Student: The target is dUTP diphosphatase from Candidatus Scalindua sp.: MSLLKIRIRDCNALTREKYKEQIKNRDRMDAGFDLYLPDTHIVKKLTTSHTLDHKVQIEYFRNELEKAAPGLSAIRGLKPTPSYILMIPRSSISKTSLRLSNSIGLIDSGYRGNLMAKVDNLGSGKEVRMGTALFQLIVGENCDVQIVEELSESNRGSGGFGSTGNTL

The starting design is a 67-residue minibinder: DEIVAIDESTPRGRELFRMLMLASLYSGRAYELEVRQVPRAGRPPATIYEISQRDFEEARRVFRANQ

The predicted pose of the binder on its target:
């Protein structure tokens, strides 16, 4: 059992409605949670490391309970544990010239910055329209998703992969 | 305090345990459970969770508020 908290208040109204619709229509067996771009991007031909900023922030929690040995009892804490999560391309990215620069985005449990994807364009100039979903979070089966106004504080801040605000 | 027993071998028990897991996730609170494995002849052990009535009622309230 897991919980994804997502803060979407920095997105436009259309993008926020897409998240609400996805959450409403989710199946418990859906292991991926789609991310929507709130802005249109122009990615010039053969550009490397172009930033796609989703303008959402997340927290991810797992909740597991260890069982006792047969015929015994044990006292356990049923407690949520903050967890890392992975961001991966959706299969639809294969129809584009865009590729995720680092293959897989690791989002540490303490990261509170915007979810950003750095992409390389292997072809001609590409327009990525507002509302497009090229990336997803691997939330796993039986994950609940809640839209929240604020996330908890973290001592890690929004620092990313060797730069300001990047999840990678 | 009074104790609520949740038998995971039953559909209702699985539903109640799911409620406890979600209530903990929603609130961020830990719930203390006694977890017992009760042997059964020719079957997997039954898992019984025991929680205080107070914590059970709080968890139920939290769960309902997040539906």
């Amino acid at each position: 059992m897991s919980l994804l908290k997502i803060r979407i208040r920095d997105c436009n109204a259309l993008t926020r409605e897409k998240y609400k619709e996805q959450i409403k229509n989710r199946d418990r067996m859906d292991a991926g949670f789609d991310l929507y771009l709130p802005d249109t991007h122009i990615v010039k031909k053969l550009t490397t490391s172009h930033t796609l900023d989703h303008k959402v922030q997340i927290e991810y929690f797992r909740n597991e309970l260890e069982k006792a040995a047969p015929g015994l009892s044990a006292i356990r804490g049923l407690k949520p544990t903050p967890s890392y999560i992975l961001m991966i391309p959706r299969s639809s990215i294969s129809k584009t010239s865009l590729r995720l620069s680092n293959s897989i985005g690791l989002i540490d449990s303490g990261y509170r910055g915007n979810l950003m994807a750095k992409v390389d364009n292997l072809g001609s100039g590409k327009e990525v329209r507002m509302g497009t979903a090229l990336f997803q979070l691997i939330v796993g089966e039986n994950c609940d998703v809640q839209i929240v106004e604020e996330l908890s504080e973290s001592n890690r801040g929004s620092g990313g992969f060797g730069s300001t605000g990047n999840t990678l | 305090d009074e104790i609520v027993a949740i038998d995971e071998s039953t559909p209702r028990g699985r539903e109640l345990f799911r409620m406890l897991m979600l209530a903990s996730l929603y609130s961020g609170r830990a719930y203390e459970l006694e977890v017992r494995q009760v042997p059964r002849a020719g079957r997997p052990p039954a898992t019984i969770y025991e929680i205080s009535q107070r914590d059970f009622e709080e968890a139920r309230r939290v769960f309902r508020a997040n539906q």

Where does it sit?

Tutor: The binder's second strand pairs with the target's backbone from Gly71 to Leu78. Its first helix lies against target Met1, Leu3, Phe61, Asn63 and Pro80, reaching Asp144 and Gln146. All structures and outcomes here are computed, with nothing measured.

Student: With that design as the baseline, what does Ser24Leu do in the first round?

Tutor: It is expected to hurt badly. Ser24, in the binder's first helix, hydrogen-bonds to the backbone of target Leu78. With leucine, the binder has no reliable placement, probably because a bulky group that cannot make that bond enters a tight space.

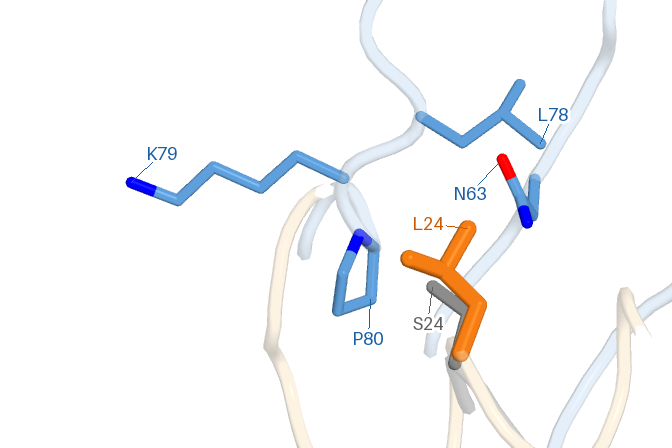
Ser24Leu, with the old side chain in gray, the new one in orange, and target Asn63, Leu78, Lys79 and Pro80 in blue. Throughout, dashed lines are the polar contacts of just the one model drawn; a bond that most other predictions lack is treated as absent in the text.

Student: What about Leu25Val + Gly28Met?

Tutor: The pair is expected to hurt severely. Binder Leu25 nestles among target Met1, Ser2, Leu3, Phe61, Asn63 and Pro80, while Gly28, in the following loop, only grazes that proline. No convincing complex remains. Valine may underfill the pocket, or methionine may crowd its rim.

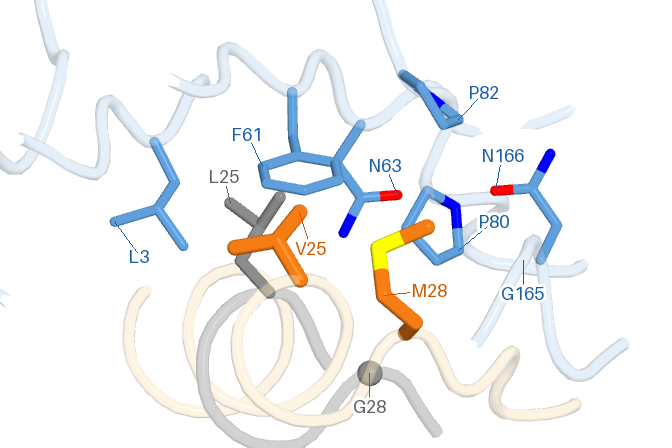
Leu25Val + Gly28Met, with target residues including Leu3, Phe61, Asn63 and Pro80.

Student: And Arg29Gln + Arg36Leu?

Tutor: This is expected to help, and both mutations enter the baseline. Binder loop residue 29 stays at the fringe of the interface. On the strand, Leu36 rests against target Ser73 as arginine did, and binder Pro45 gains contact with target Pro70. Shedding positive charge near the target's lysines and arginines may contribute, but neither mutation can be credited alone.

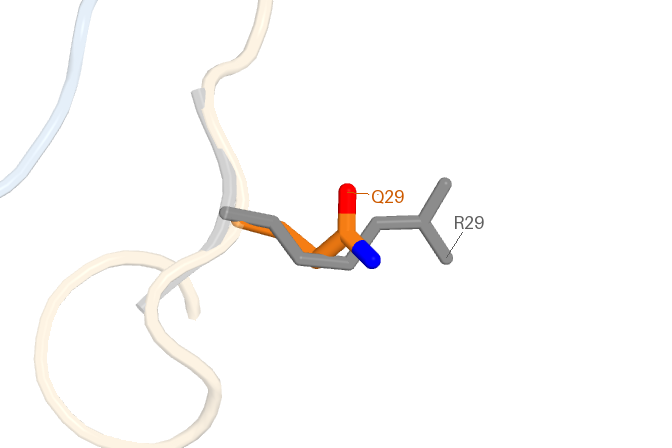
Arg29Gln, with no target residue near enough to be drawn.

Student: How does Glu8Thr + Tyr31Phe fare?

Tutor: It is expected to hurt. The binder's loop loses the salt bridge from Glu8 to target Lys67, and binder Gln37 loses its contact with that lysine and its backbone bond to target Leu72. Phe31 preserves the strand's backbone bond to target Leu78, so the missing charge pair is the likelier cause.

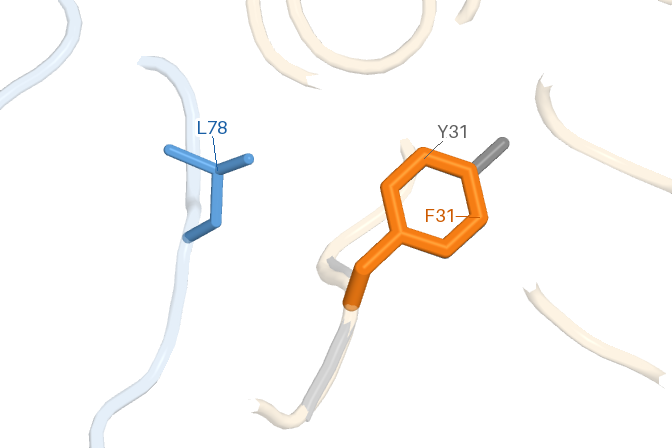
Tyr31Phe beside target Leu78.

Student: What happens with Arg18Ala + Leu36Ala?

Tutor: Predicted binding is essentially unchanged, so the baseline stays. On the binder's helix, Ala18 gives up most contact with target Met1 but no longer puts a like charge against target Arg28. Ala36 still meets target Ser73, though binder Pro45 leaves target Pro70. Gains and losses may cancel.

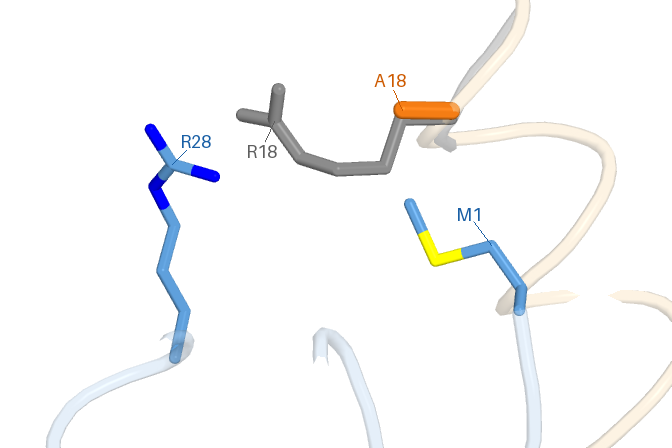
Arg18Ala with target Met1 and Arg28.

Student: And the round with Met21Leu + Pro39Tyr?

Tutor: That is expected to hurt greatly. Binder Met21 reaches from the helix to target Met1, Asn63 and Leu78, and loop residue Pro39 lies against target Gly71. The mutant cannot be placed with confidence. Branched leucine may fit poorly, or losing proline may reshape the loop.

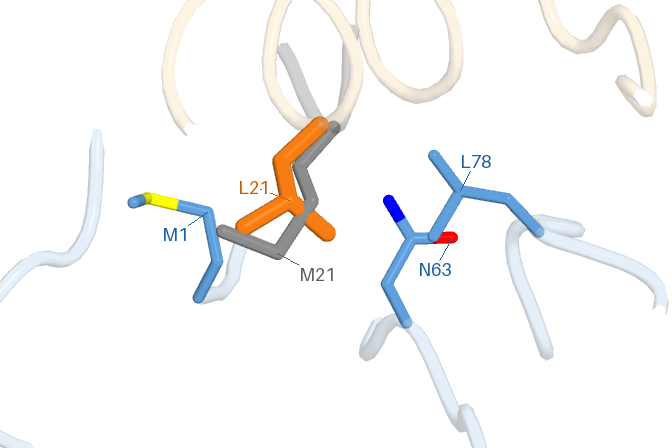
Met21Leu with target Met1, Asn63 and Leu78.

Student: What of Glu32Tyr + Leu33Ala?

Tutor: These are also expected to hurt badly, leaving no dependable bound structure. In the baseline's strand, Glu32 touches target Ile75, while Leu33 bonds to target Arg76 through the backbone and leans on target Leu78. Alanine plausibly removes hydrophobic support for the pairing, although tyrosine may share the blame.

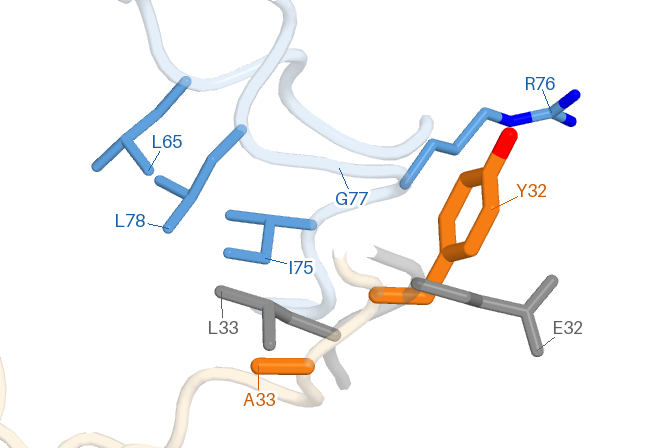
Glu32Tyr + Leu33Ala with target Leu65, Ile75, Arg76, Gly77 and Leu78.

Student: How about Leu25Lys + Leu36Arg?

Tutor: The combination is expected to hurt severely, and the binder's position becomes uncertain. Arginine at 36, beside target Ser73, is tolerated in the starting design. Suspicion therefore falls on Lys25, which would bury a charge where leucine meets nonpolar target Leu3, Phe61 and Pro80.

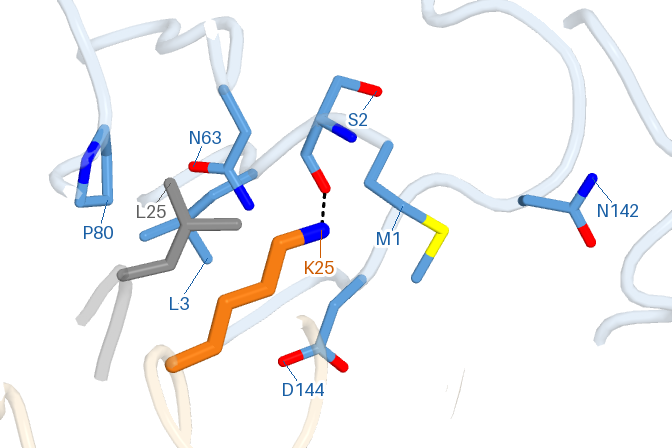
Leu25Lys with target residues including Met1, Leu3, Asn63 and Pro80.

Student: What does Met21Gln + Glu34Arg do?

Tutor: It is expected to help, and becomes the baseline. Binder Gln21, unbranched near the backbone like methionine, keeps the same neighbours and the backbone hydrogen bond to target Asn63. On the strand, Arg34 retains glutamate's hydrogen bond to target Ser73 and also reaches target Ile75. That reach, or an amide beside Asn63, may outweigh the contacts lost from binder Ala30 to target Lys79 and from binder Pro45 to target Pro70.

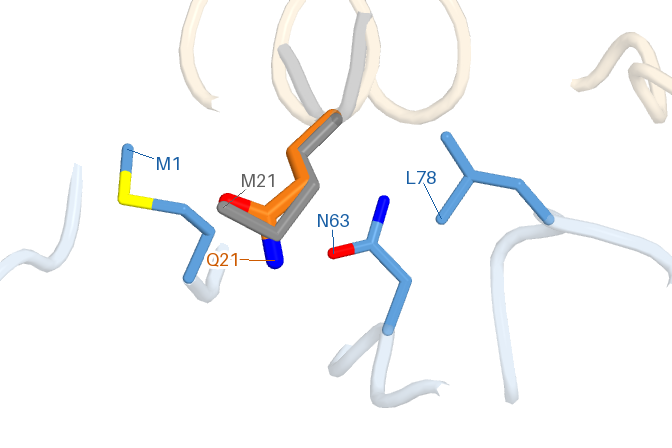
Met21Gln with target Met1, Asn63 and Leu78.

Student: And Gln21Tyr + Arg34Asn?

Tutor: Expect this to hurt a great deal. Binder Tyr21 trades target Met1 and Leu78 for Ser2, Leu3, Pro80 and a hydrogen bond to Phe61's backbone. Binder Leu22 and Leu25 both lose target Met1, suggesting that the ring displaces the helix. Meanwhile, Asn34 loses the bond to target Ser73 and only skims that strand.

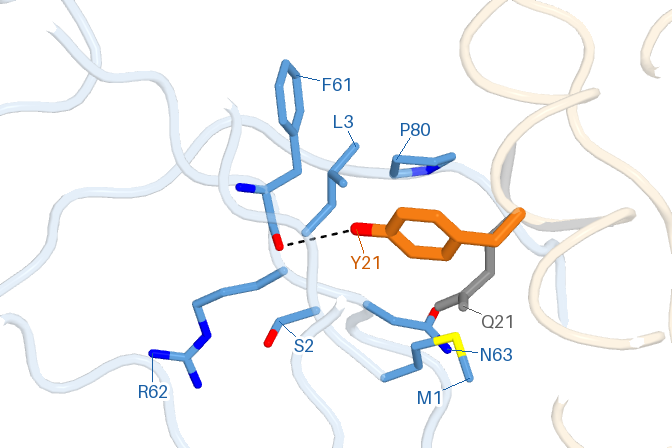
Gln21Tyr, with the old binder laid onto the new pose, among target residues including Met1, Leu3, Phe61 and Asn63.

Student: What about Gly28Leu alone?

Tutor: It is expected to hurt, despite adding contacts. Where glycine scarcely reaches target Pro80, leucine engages both it and Phe61. Elsewhere, binder Ala30 regains target Lys79, and binder Leu22 replaces Tyr26 in packing against target Asp144. The contacts do not clearly explain the result; the loop may need glycine's backbone freedom.

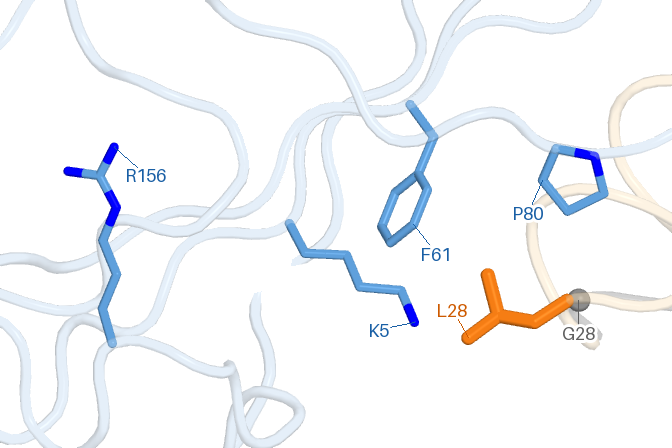
Gly28Leu with target Lys5, Phe61, Pro80 and Arg156.

Student: How does Gln21Arg + Arg34Gln compare with the baseline?

Tutor: Together they are expected to hurt. Binder Arg21 keeps the same neighbours but loses the hydrogen bond to target Asn63. Gln34 gives up the bond to target Ser73 and the contact with Ile75. Either site could be responsible.

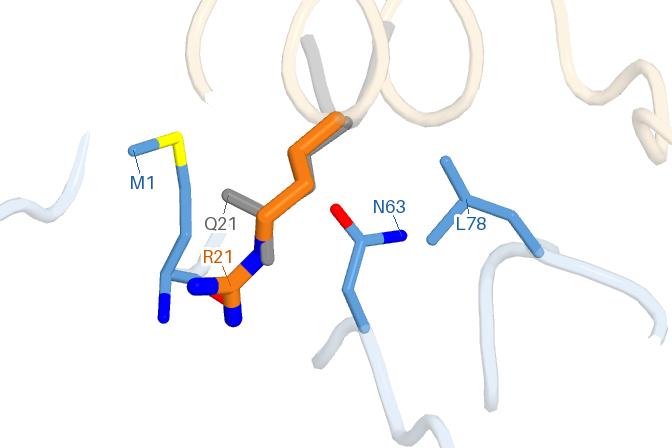
Gln21Arg with target Met1, Asn63 and Leu78.

Student: And Leu20Val + Tyr49Arg?

Tutor: This round is expected to hurt heavily. Binder helix residue 20 hardly meets target Leu78 either way, but Tyr49, on the third strand, covers target Leu65, which arginine merely brushes. Binder Phe17 also loses that leucine, the Glu8 salt bridge breaks, and Gln21 loses packing against target Asn63. Disruption of a hydrophobic patch seems the likeliest explanation.

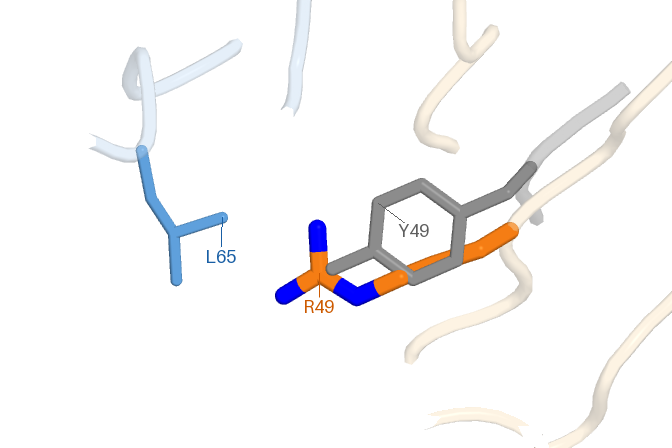
Tyr49Arg beside target Leu65.

Student: What does Ala30Thr do?

Tutor: It is expected to help, and joins the baseline. Alanine in this binder loop makes only glancing contact with target Leu78 and Lys79, whereas threonine settles against Gly77 and Lys79. The slightly larger side chain apparently fills space just before the paired strand begins.

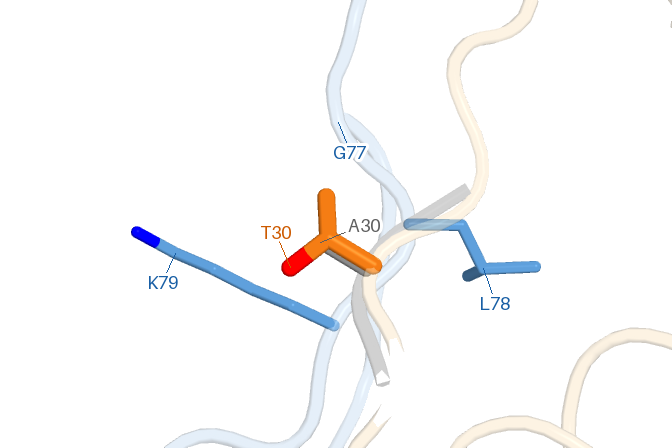
Ala30Thr with target Gly77, Leu78 and Lys79.

Student: And Leu25Phe?

Tutor: On its own it is expected to hurt badly. The ring keeps leucine's partners and adds target Arg62, but binder Tyr26 loses its hold on target Asp144, and binder Gln21 its packing against target Asn63. The pocket probably cannot take the extra bulk without disturbing the helix.

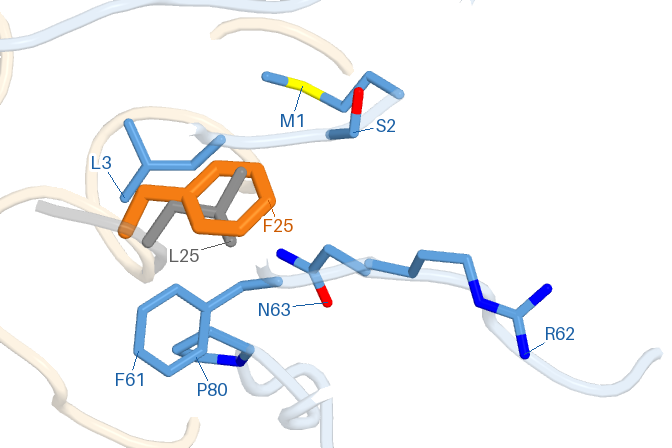
Leu25Phe with target residues including Leu3, Phe61, Arg62, Asn63 and Pro80.

Student: What happens with Arg34Ser + Val35Ser?

Tutor: They are expected to hurt greatly. Binder Ser34 loses the hydrogen bond to target Ser73. Ser35 keeps the backbone bond to target Ala74 but lacks valine's contact with Arg76. Further along, binder Leu36 leaves target Ser73, and binder Gln37 loses target Lys67 and its backbone bond to Leu72. Small side chains seem to support this strand poorly.

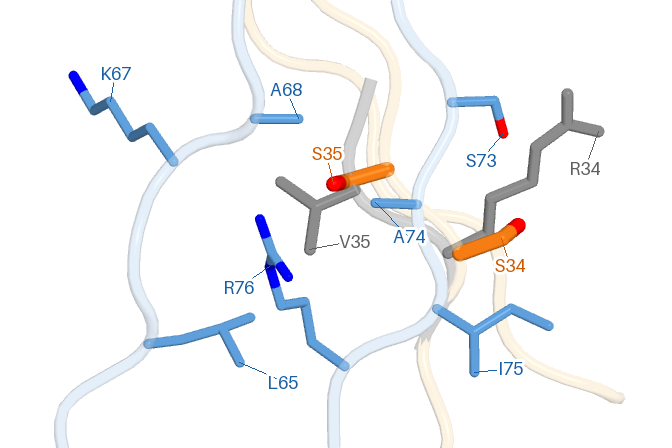
Arg34Ser + Val35Ser with target residues including Ser73, Ala74, Ile75 and Arg76.

Student: How about Tyr26Phe?

Tutor: Removing that hydroxyl is expected to hurt. The ring on the binder's helix still lies against target Asp144 and Gln146, but the hydrogen bond to Asp144 and the contact with Leu3 disappear. This suggests that tyrosine's polar tip helps seat it.

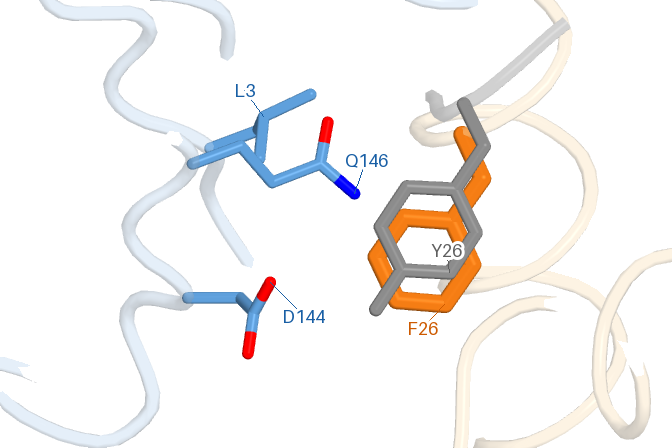
Tyr26Phe with target Leu3, Asp144 and Gln146.

Student: Which design comes out best overall?

Tutor: The one carrying Met21Gln + Arg29Gln + Ala30Thr + Glu34Arg + Arg36Leu. It is predicted to bind far better than the start, with a confidently modelled interface.

Its sequence is: DEIVAIDESTPRGRELFRMLQLASLYSGQTYELRVLQVPRAGRPPATIYEISQRDFEEARRVFRANQ

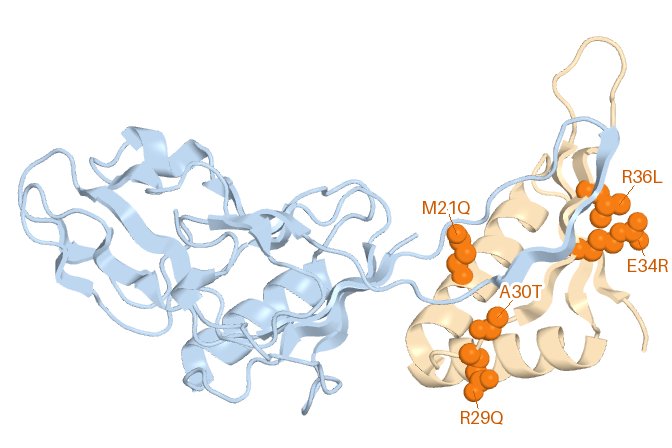
The final complex, with the target in pale blue, the binder in pale orange, and side chains that differ from the start as orange spheres.

Student: So what does this target want from a binder?

Tutor: The predictions favor a closely fitted helix beside a well-supported strand. On the binder's helix, that means a small hydrogen-bonding serine at 24, leucine in the pocket at 25, and tyrosine at 26 to bond with target Asp144. Glutamine or methionine suits binder position 21, and the following loop does best with Gly28 and Thr30.

Along the binder's strand, they favor backbone pairing backed by hydrophobic Leu33 and Val35, with Arg34 reaching target Ser73 and Ile75. Uncharged residues at binder positions 29 and 36 are favored as a pair. Binder Tyr49 over target Leu65, and binder Glu8 opposite target Lys67, also look worth keeping, though these preferences, like those on the strand and at 21, rest on paired mutations.

The predictions argue against extra bulk at binder positions 24, 25 and 28, and probably against charge in the hydrophobic patches or trimming the strand at 33 to 35. An added contact tends not to pay when it disturbs the helix's existing fit.